# Fitting an antibody to a RelE/ParE family toxin

How does a binder cover greasy side chains without stranding the charged ones beside them? That is the problem posed by this site on a type II toxin-antitoxin system RelE/ParE family toxin from Cloacibacterium, where leucines and isoleucines lie among lysines and glutamates. The binder is an antibody Fv. All structures and binding outcomes here are computed, and none is measured.

Target: MKIQLSSIAKNDILLYARKYKSDDSSLGQKFLEEIKLKAIQISENPEQSEIIYENIRIIALDSFPINLHYTFEKETETIFITAVFKKNIAPK

Starting design: VH: QVQLVQSGAEVKKPGASVKVSCKGSGYTFIFYFIHWVRQAPGQRLEWIGEIRPGNGRTKYNQKFKGRVTLTVDISASTAYMELSSLRSEDTAVYYCARTPVLDLFGREEIWGQGTLVTVSS VL: DVVMTQSPLSLPVTPGEPASISCRSSQSLVDSQGFTQLNWYLQKPGQSPQLLIYGGSKRKSGVPDRFSGSGSGTDFTLKISRVEAEDVGVYYCMQDYLTPYTFGQGTKVEIK

The predicted pose of the binder on its target:
């Protein structure tokens, strides 16, 4: 229900948005909107993604090669987006 | 111009219901929580509840004991607060406010102008 | 419910002088990640509340730097380094850590 970003995740999101904006100004905005939509999706069903290690869960963006890493604290109904990583995608 | 515009003042009798609207403009409605807060004359601000427009998920202040219902119309970018079984102590100015679901750019909080609801016998 | 207690409740000031408002919560407002869930609002006469400070100490965009928030845990302070005539109104602290979210009683700041 409540969503918070680590400083690292916030900075990485903004860095990726600037990089996509330099390619095409509409991509930067689309990236930020997908981040927001994915955060909303996590908050609706925070436990749907499996725990990968420790308390970390992962969800992928739909249109960008980016994974969000998050934890869910059930007692306070709080989601912490802890990191943002580029997917390991094979070259095509 | 980002703004929240609320419906006009209401005068009600005890036992009636009131529905206050809050229309958002200039921003993407589903990316923000809508909170409702009231202020009785000369009193502190009191949080009523919140709604997430994207899925209709709500949290309520239990003080209102099921008398309050928060809803949204996403296509109209409008939130509603309905308060039933009105009492004279419900006389207050009712505010809506938005806060971001995800804080990327600081706290983007904006308040509506307020709606006076008067409950008189 | 988390009780928020402000002092003073009335604060007459002279323009150009500093002002300080204190707020105390009945329990800690620090979350599991170390973030403080305390906000400060100004309600000018006849207006809606406006956010000044969030997260205990972060100024909202457009708020003058003469406003500063400090404190942690249960004790918080809003300072105005030099009060201006436009700063009159009622100041509220508010916690958004635990529902129901709660406000302090308000501190009325007015020109002497």
């Amino acid at each position: 229900m409540k969503i918070q970003l680590s400083s690292i995740a916030k900075n990485d999101i903004l860095l990726y948005a600037r990089k996509y904006k330099s390619d095409d100004s509409s991509l930067g905005q689309k990236f930020l909107e997908e981040i927001k939509l994915k955060a909303i999706q996590i908050s609706e069903n925070p436990e749907q993604s499996e725990i990968i290690y420790e308390n970390i869960r992962i969800i992928a963006l739909d249109s960008f090669p980016i994974n969000l890493h998050y934890t869910f604290e059930k007692e306070t109904e709080t989601i912490f987006i802890t990191a943002v990583f580029k997917k390991n995608i094979a070259p095509k | 111009q980002v703004q929240l515009v609320q419906s006009g003042a209401e005068v009600k009798k005890p036992g009636a219901s009131v529905k206050v609207s809050c229309k958002g403009s200039g921003y993407t409605f589903i990316f923000y929580f809508i909170h409702w807060v009231r202020q009785a004359p000369g009193q502190r601000l009191e949080w009523i509840g919140e709604i997430r427009p994207g899925n209709g998920r709500t949290k309520y202040n239990q003080k209102f004991k099921g008398r309050v219902t928060l809803t949204v119309d996403i296509s109209a970018s409008t939130a509603y607060m309905e308060l039933s079984s009105l009492r004279s102590e419900d006389t207050a100015v009712y505010y809506c406010a938005r806060t971001p679901v995800l804080d990327l750019f600081g706290r983007e909080e904006i308040w509506g102008q307020g709606t006076l609801v008067t409950v008189s016998s | 419910d988390v009780v928020m207690t402000q002092s003073p409740l009335s604060l007459p000031v002279t323009p150009g002088e500093p002002a300080s408002i204190s707020c105390r919560s009945s329990q800690s407002l620090v979350d599991s990640q170390g973030f403080t869930q305390l906000n400060w609002y100004l309600q000018k006469p006849g207006q809606s509340p406006q956010l000044l400070i969030y997260g205990g100490s972060k100024r909202k965009s457009g708020v003058p730097d003469r406003f500063s928030g400090s404190g942690s845990g249960t004790d918080f302070t809003l300072k105005i380094s030099r009060v201006e005539a436009e700063d009159v109104g009622v100041y509220y602290c508010m916690q958004d850590y635990l529902t129901p979210y709660t406000f302090g009683q308000g501190t009325k700041v007015e020109i002497k």

Numbering is sequential along each chain. Binder residues are marked heavy or light, and unmarked residues belong to the target. Each variant is built on and compared with the running best, initially the starting design.

## The heavy loops against the target's helices

What does heavy L104Y, in CDR-H3, do?

Prediction: It ranks far worse. The leucine rests against L5 and I13, whereas the tyrosine variant has no reliably modelled binding position. A larger, more polar side chain probably fits this spot poorly.

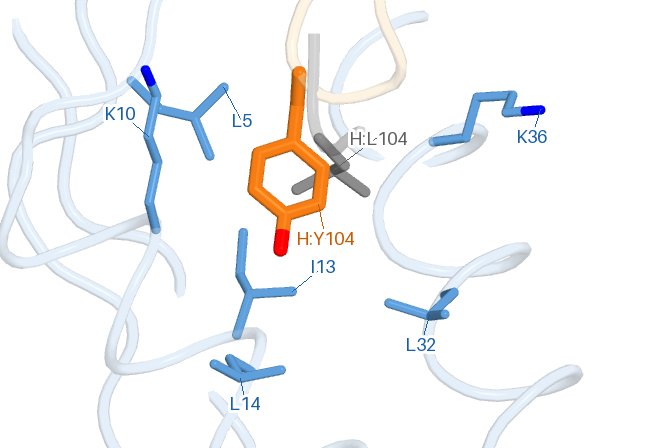
Heavy L104Y near L5 and I13, with the old side chain gray, the new one orange and target residues blue. The close-ups each come from a single predicted structure, whose polar contacts are dashed; the discussion ignores those that don't recur across predictions.

How does the acidic pair heavy N55D/F105D fare?

Prediction: It is predicted to be neutral. In CDR-H2, heavy N55 hydrogen-bonds to E44, and aspartate puts a like charge there instead. In CDR-H3, packing against L14 gives way to a glancing contact with K10. Both changes look unfavorable, so the contacts do not explain the tolerance.

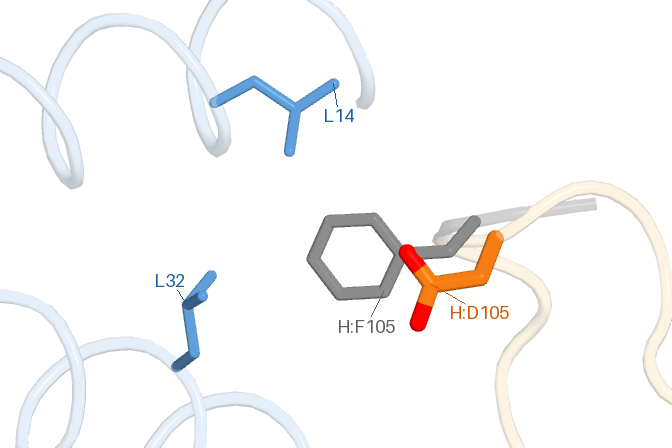
Heavy F105D with target L14 and L32.

What if heavy F105Y adds a hydroxyl to the ring?

Prediction: It ranks about the same. Either ring lies against L14, and the hydroxyl gains no target partner.

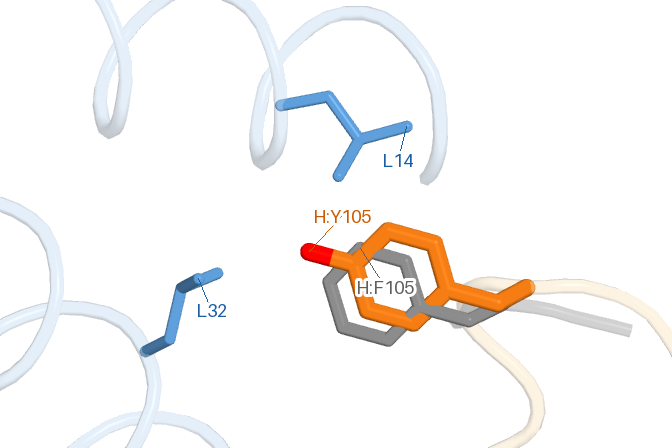
Heavy F105Y with target L14 and L32.

What follows from heavy F33Y/K59H, in CDR-H1 and CDR-H2?

Prediction: Expected binding is essentially unchanged. Where phenylalanine grazes M1, tyrosine presses against it and hydrogen-bonds to its backbone. Histidine replaces a salt bridge to E77 with a hydrogen bond and packing, while heavy F31 loses contact with E33. Gains and losses may cancel.

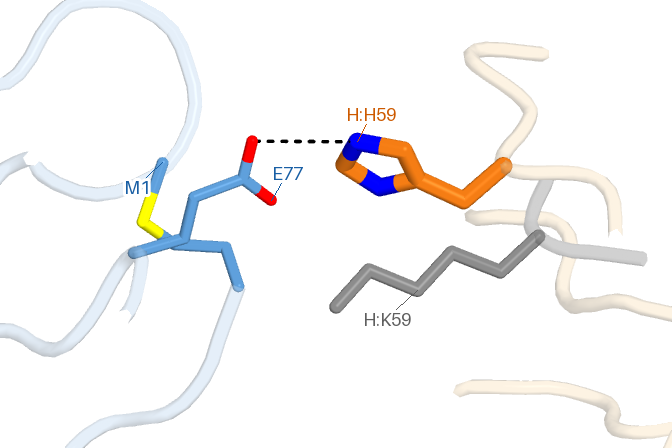
Heavy K59H with target M1 and E77.

How does CDR-H3 respond to heavy L102Y/L104F?

Prediction: This is a far poorer predicted binder. Heavy L102 nestles among I3, L5, I35, K36 and A39, sharing L5 with heavy L104. With both rings present, no dependable complex emerges. Crowding is plausible, but neither mutation can be blamed alone.

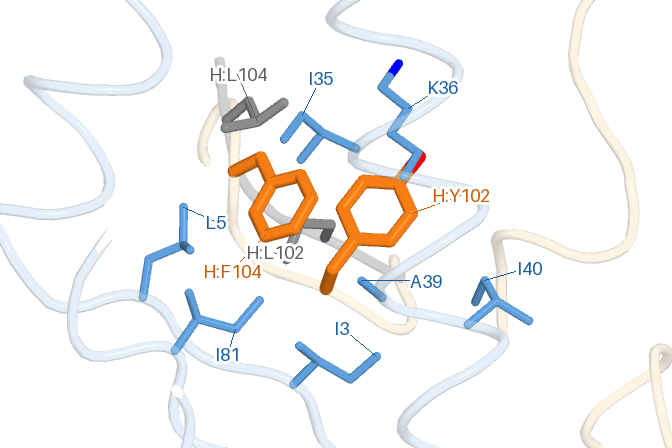
Heavy L102Y/L104F with target I3, L5, I35, K36 and A39.

What about heavy F31E/L104V?

Prediction: The result is a large predicted loss. In CDR-H1, heavy F31 covers E33, K36, L37 and I40, but the variant's contacts are too uncertain to read. Glutamate may suit that partly greasy surface poorly, valine may be too short to reach L5 and I13, or both.

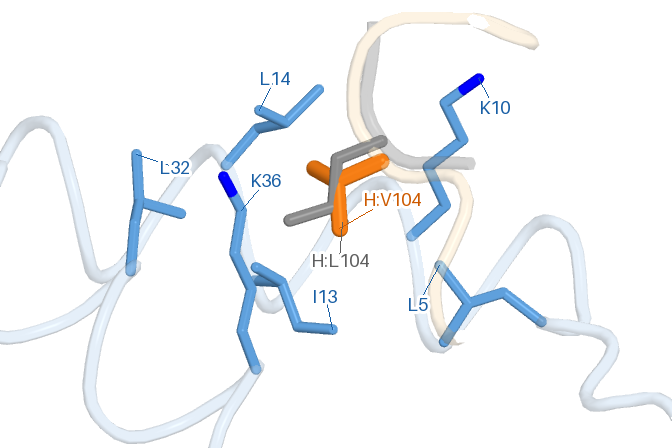
Heavy L104V with target L5 and I13.

And heavy L102Y/L104W?

Prediction: It is expected to be a much weaker binder. The leucines' packing around L5 gives way to a complex that cannot be modelled with confidence, again suggesting too much bulk. The starting design remains the running best.

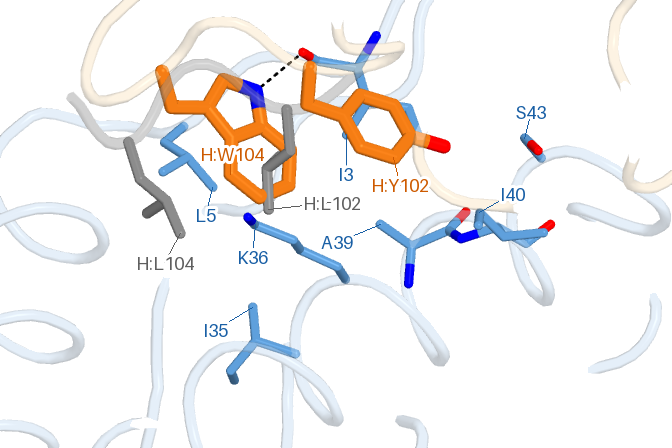
Heavy L102Y/L104W with target I3, L5, I35 and A39.

## Around the target's first strand and the I40 helix

What happens with heavy R57K/light F35Q?

Prediction: It ranks better and becomes the running best. The heavy CDR-H2 side chain shifts its faint contact from S43 to E44. In CDR-L1, a ring lying against Q4 becomes an amide that skims Q4 and L5. A polar group may suit that location, but these contacts explain little, and neither mutation is tested alone.

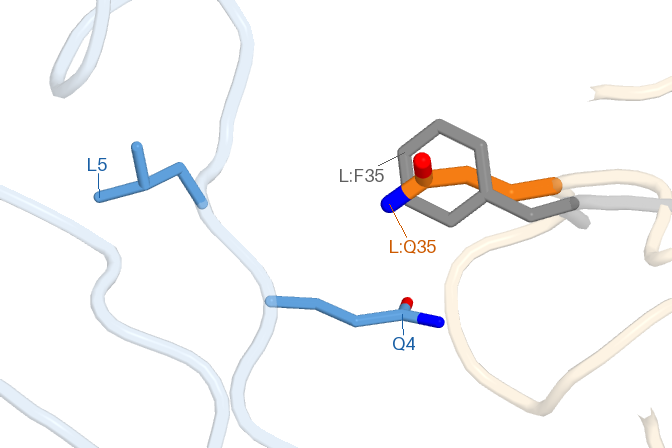
Light F35Q with target Q4 and L5.

How does heavy F31I, a branched chain in place of a ring, compare?

Prediction: It is predicted to be deleterious and is not kept. Isoleucine retains K36 and I40 but loses L37. Although contacts also shift elsewhere, the likely lesson is that the broad ring covers this helix better.

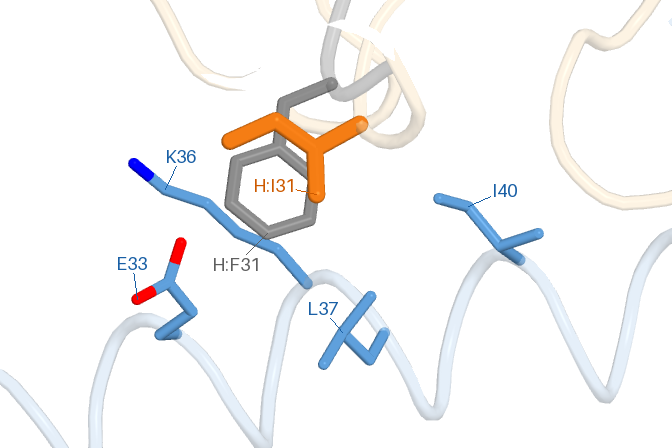
Heavy F31I with target K36, L37 and I40.

What comes of shortening a CDR-L1 amide with light Q37N?

Prediction: It brings a predicted gain and is carried forward. Glutamine hydrogen-bonds to K2, while asparagine bonds to Q4 as well, suggesting that the shorter amide lines up better with the strand. Heavy contacts rearrange too: heavy V101 moves from I3 to I40, and heavy R52 loses hydrogen bonds to S43 and the M1 backbone.

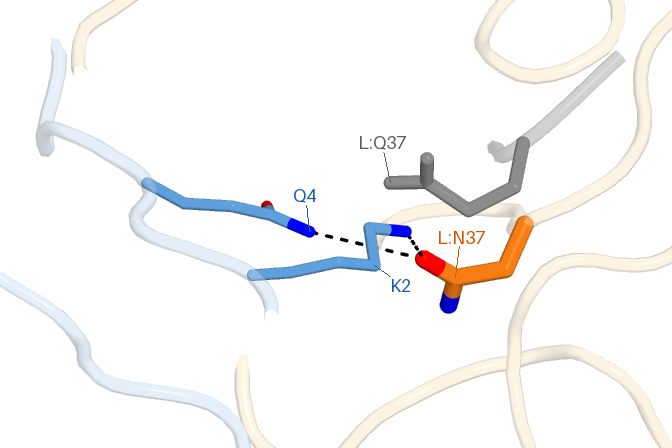
Light Q37N with target K2 and Q4.

What is the effect of heavy R52L, in CDR-H2?

Prediction: This far better predicted binder becomes the running best. Arginine contacts M1 and forms a salt bridge with E77, whereas leucine settles against I40. Nearby, heavy N55 gains packing on I40 and hydrogen bonds to its backbone and to S43. A nonpolar partner for I40 seems to seat the loop better, outweighing the loss of the salt bridge, of heavy V101's contact with I40 and of a bond from light Q35 to Q4.

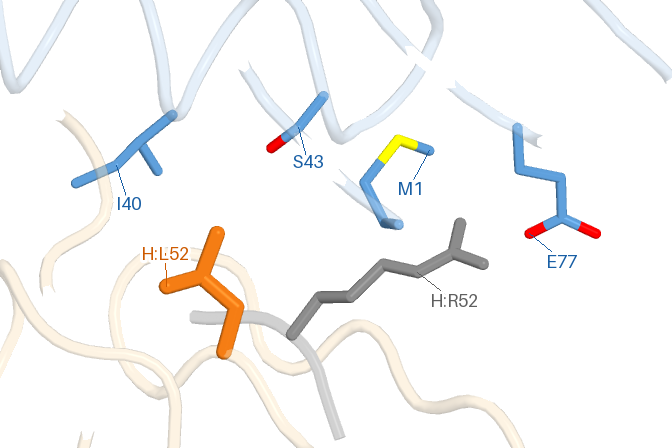
Heavy R52L with target M1, I40, S43 and E77.

## Along CDR-L1 and CDR-H3

What does light S32L change?

Prediction: The ranking holds about level. Serine lies at the fringe of E73 and F80, and leucine leans on E73. A greasy contact with a charged residue probably offers little.

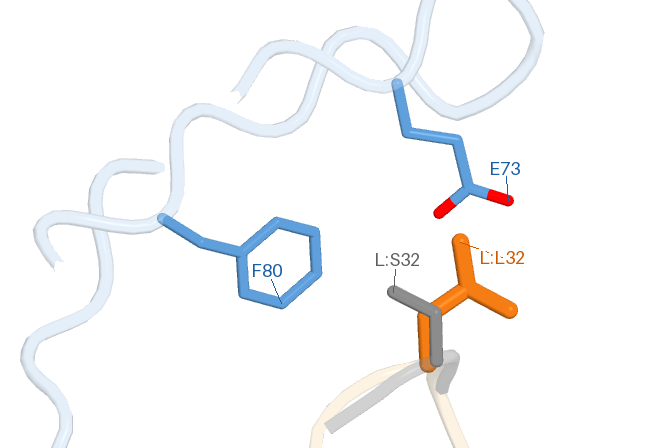
Light S32L with target E73 and F80.

How does a positive charge from heavy F105R fare?

Prediction: It is predicted to be neutral. The ring's packing against L14 and L32 disappears, arginine finds no lasting partner, and heavy V101 shifts from K36 to I40. The ring appears dispensable.

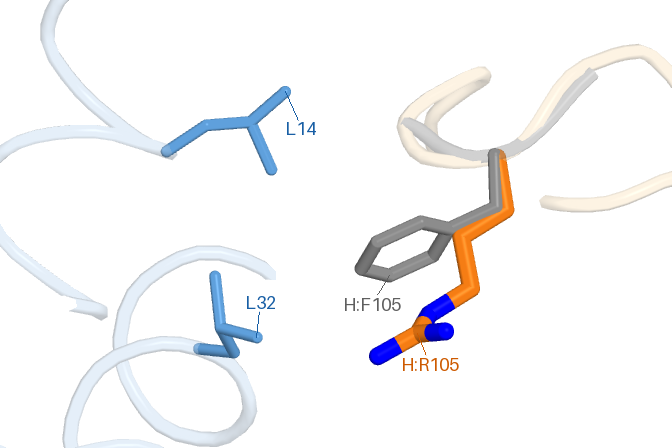
Heavy F105R with target L14 and L32.

What about heavy F105V/light D96T, which also involves CDR-L3?

Prediction: There is no clear predicted gain or loss. Valine lets go of L14 and L32. Threonine gives up aspartate's salt bridge and packing with K2 but preserves the backbone hydrogen bond, so the charge seems optional.

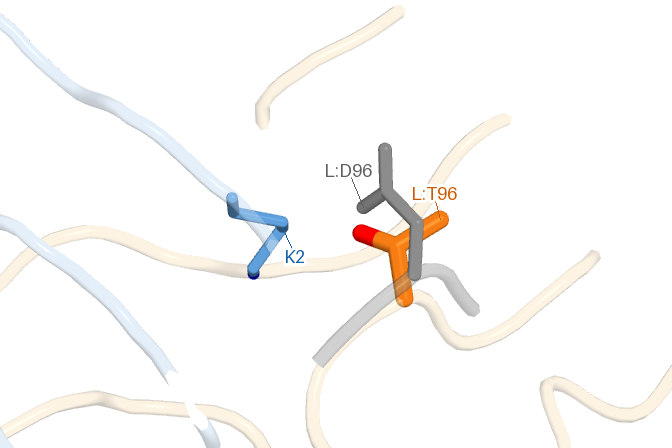
Light D96T with target K2.

Where does light Q35R rank?

Prediction: It ranks alongside the running best. Unlike glutamine, arginine lies closely against Q4 and hydrogen-bonds to the L5 backbone. However, light N37 loses its bond to Q4, perhaps offsetting the new contacts.

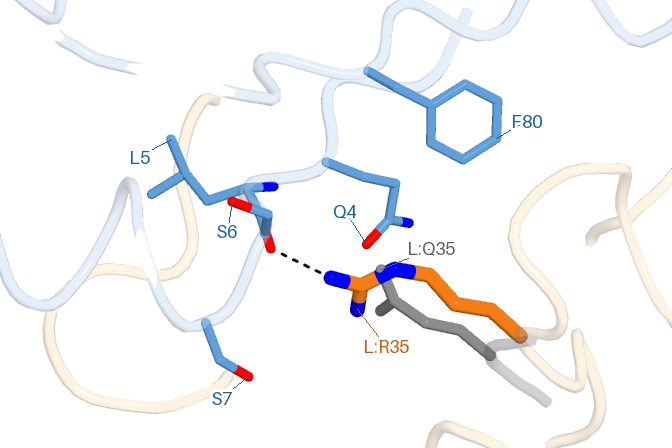
Light Q35R with target Q4 and L5.

What does heavy D103W do between the CDR-H3 leucines?

Prediction: Expected binding stays about the same. A backbone hydrogen bond to K10 is exchanged for packing against K2. Elsewhere, heavy V101 reaches I40, light S32 bonds to E73 and light Y101 bonds to the M1 backbone. Added contacts evidently need not improve the ranking.

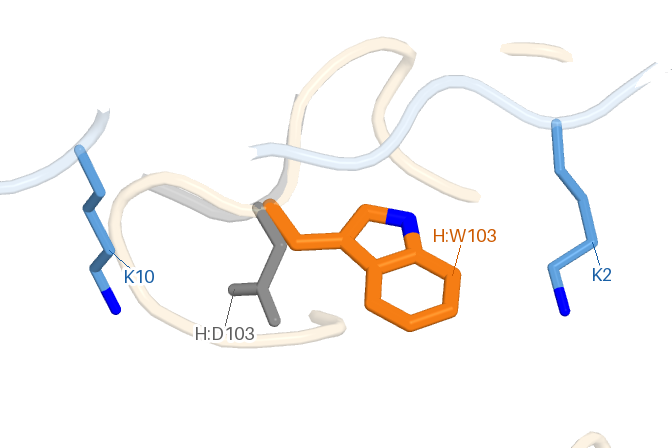
Heavy D103W with target K2 and K10.

## The whole interface

The overall best carries heavy R52L/R57K and light F35Q/Q37N, with none of the neutral variants retained. It is a far better predicted binder than the start, and its interface is confidently modelled.

Final design: VH: QVQLVQSGAEVKKPGASVKVSCKGSGYTFIFYFIHWVRQAPGQRLEWIGEILPGNGKTKYNQKFKGRVTLTVDISASTAYMELSSLRSEDTAVYYCARTPVLDLFGREEIWGQGTLVTVSS VL: DVVMTQSPLSLPVTPGEPASISCRSSQSLVDSQGQTNLNWYLQKPGQSPQLLIYGGSKRKSGVPDRFSGSGSGTDFTLKISRVEAEDVGVYYCMQDYLTPYTFGQGTKVEIK

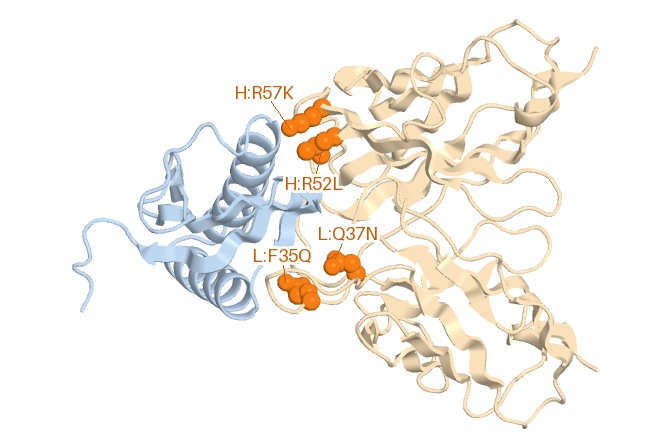
The final complex, with the target pale blue, the binder pale orange and side chains that differ from the start as orange spheres.

So what does this target want? The predictions favor a nonpolar center: leucine at heavy 102 among I3, L5, I35, K36 and A39, leucine at heavy 104 against L5, phenylalanine at heavy 31 across the helix, and leucine rather than arginine at heavy 52 beside I40. Around that center they favor short amides, with light N37 bonding to K2 and Q4. Heavy N55 bonds to S43 and the I40 backbone, though its contribution is not isolated, and heavy K57 and light Q35 are supported only as a pair.

Heavy 103 and 105 and light 32 and 96 tolerate the substitutions tried, without predicted benefit. The predictions argue against tyrosine at heavy 104, isoleucine at heavy 31, aromatic pairs at heavy 102 and 104, and the combination heavy F31E/L104V. At this site, a close nonpolar fit appears to matter more than added bulk or any of the salt bridges tested.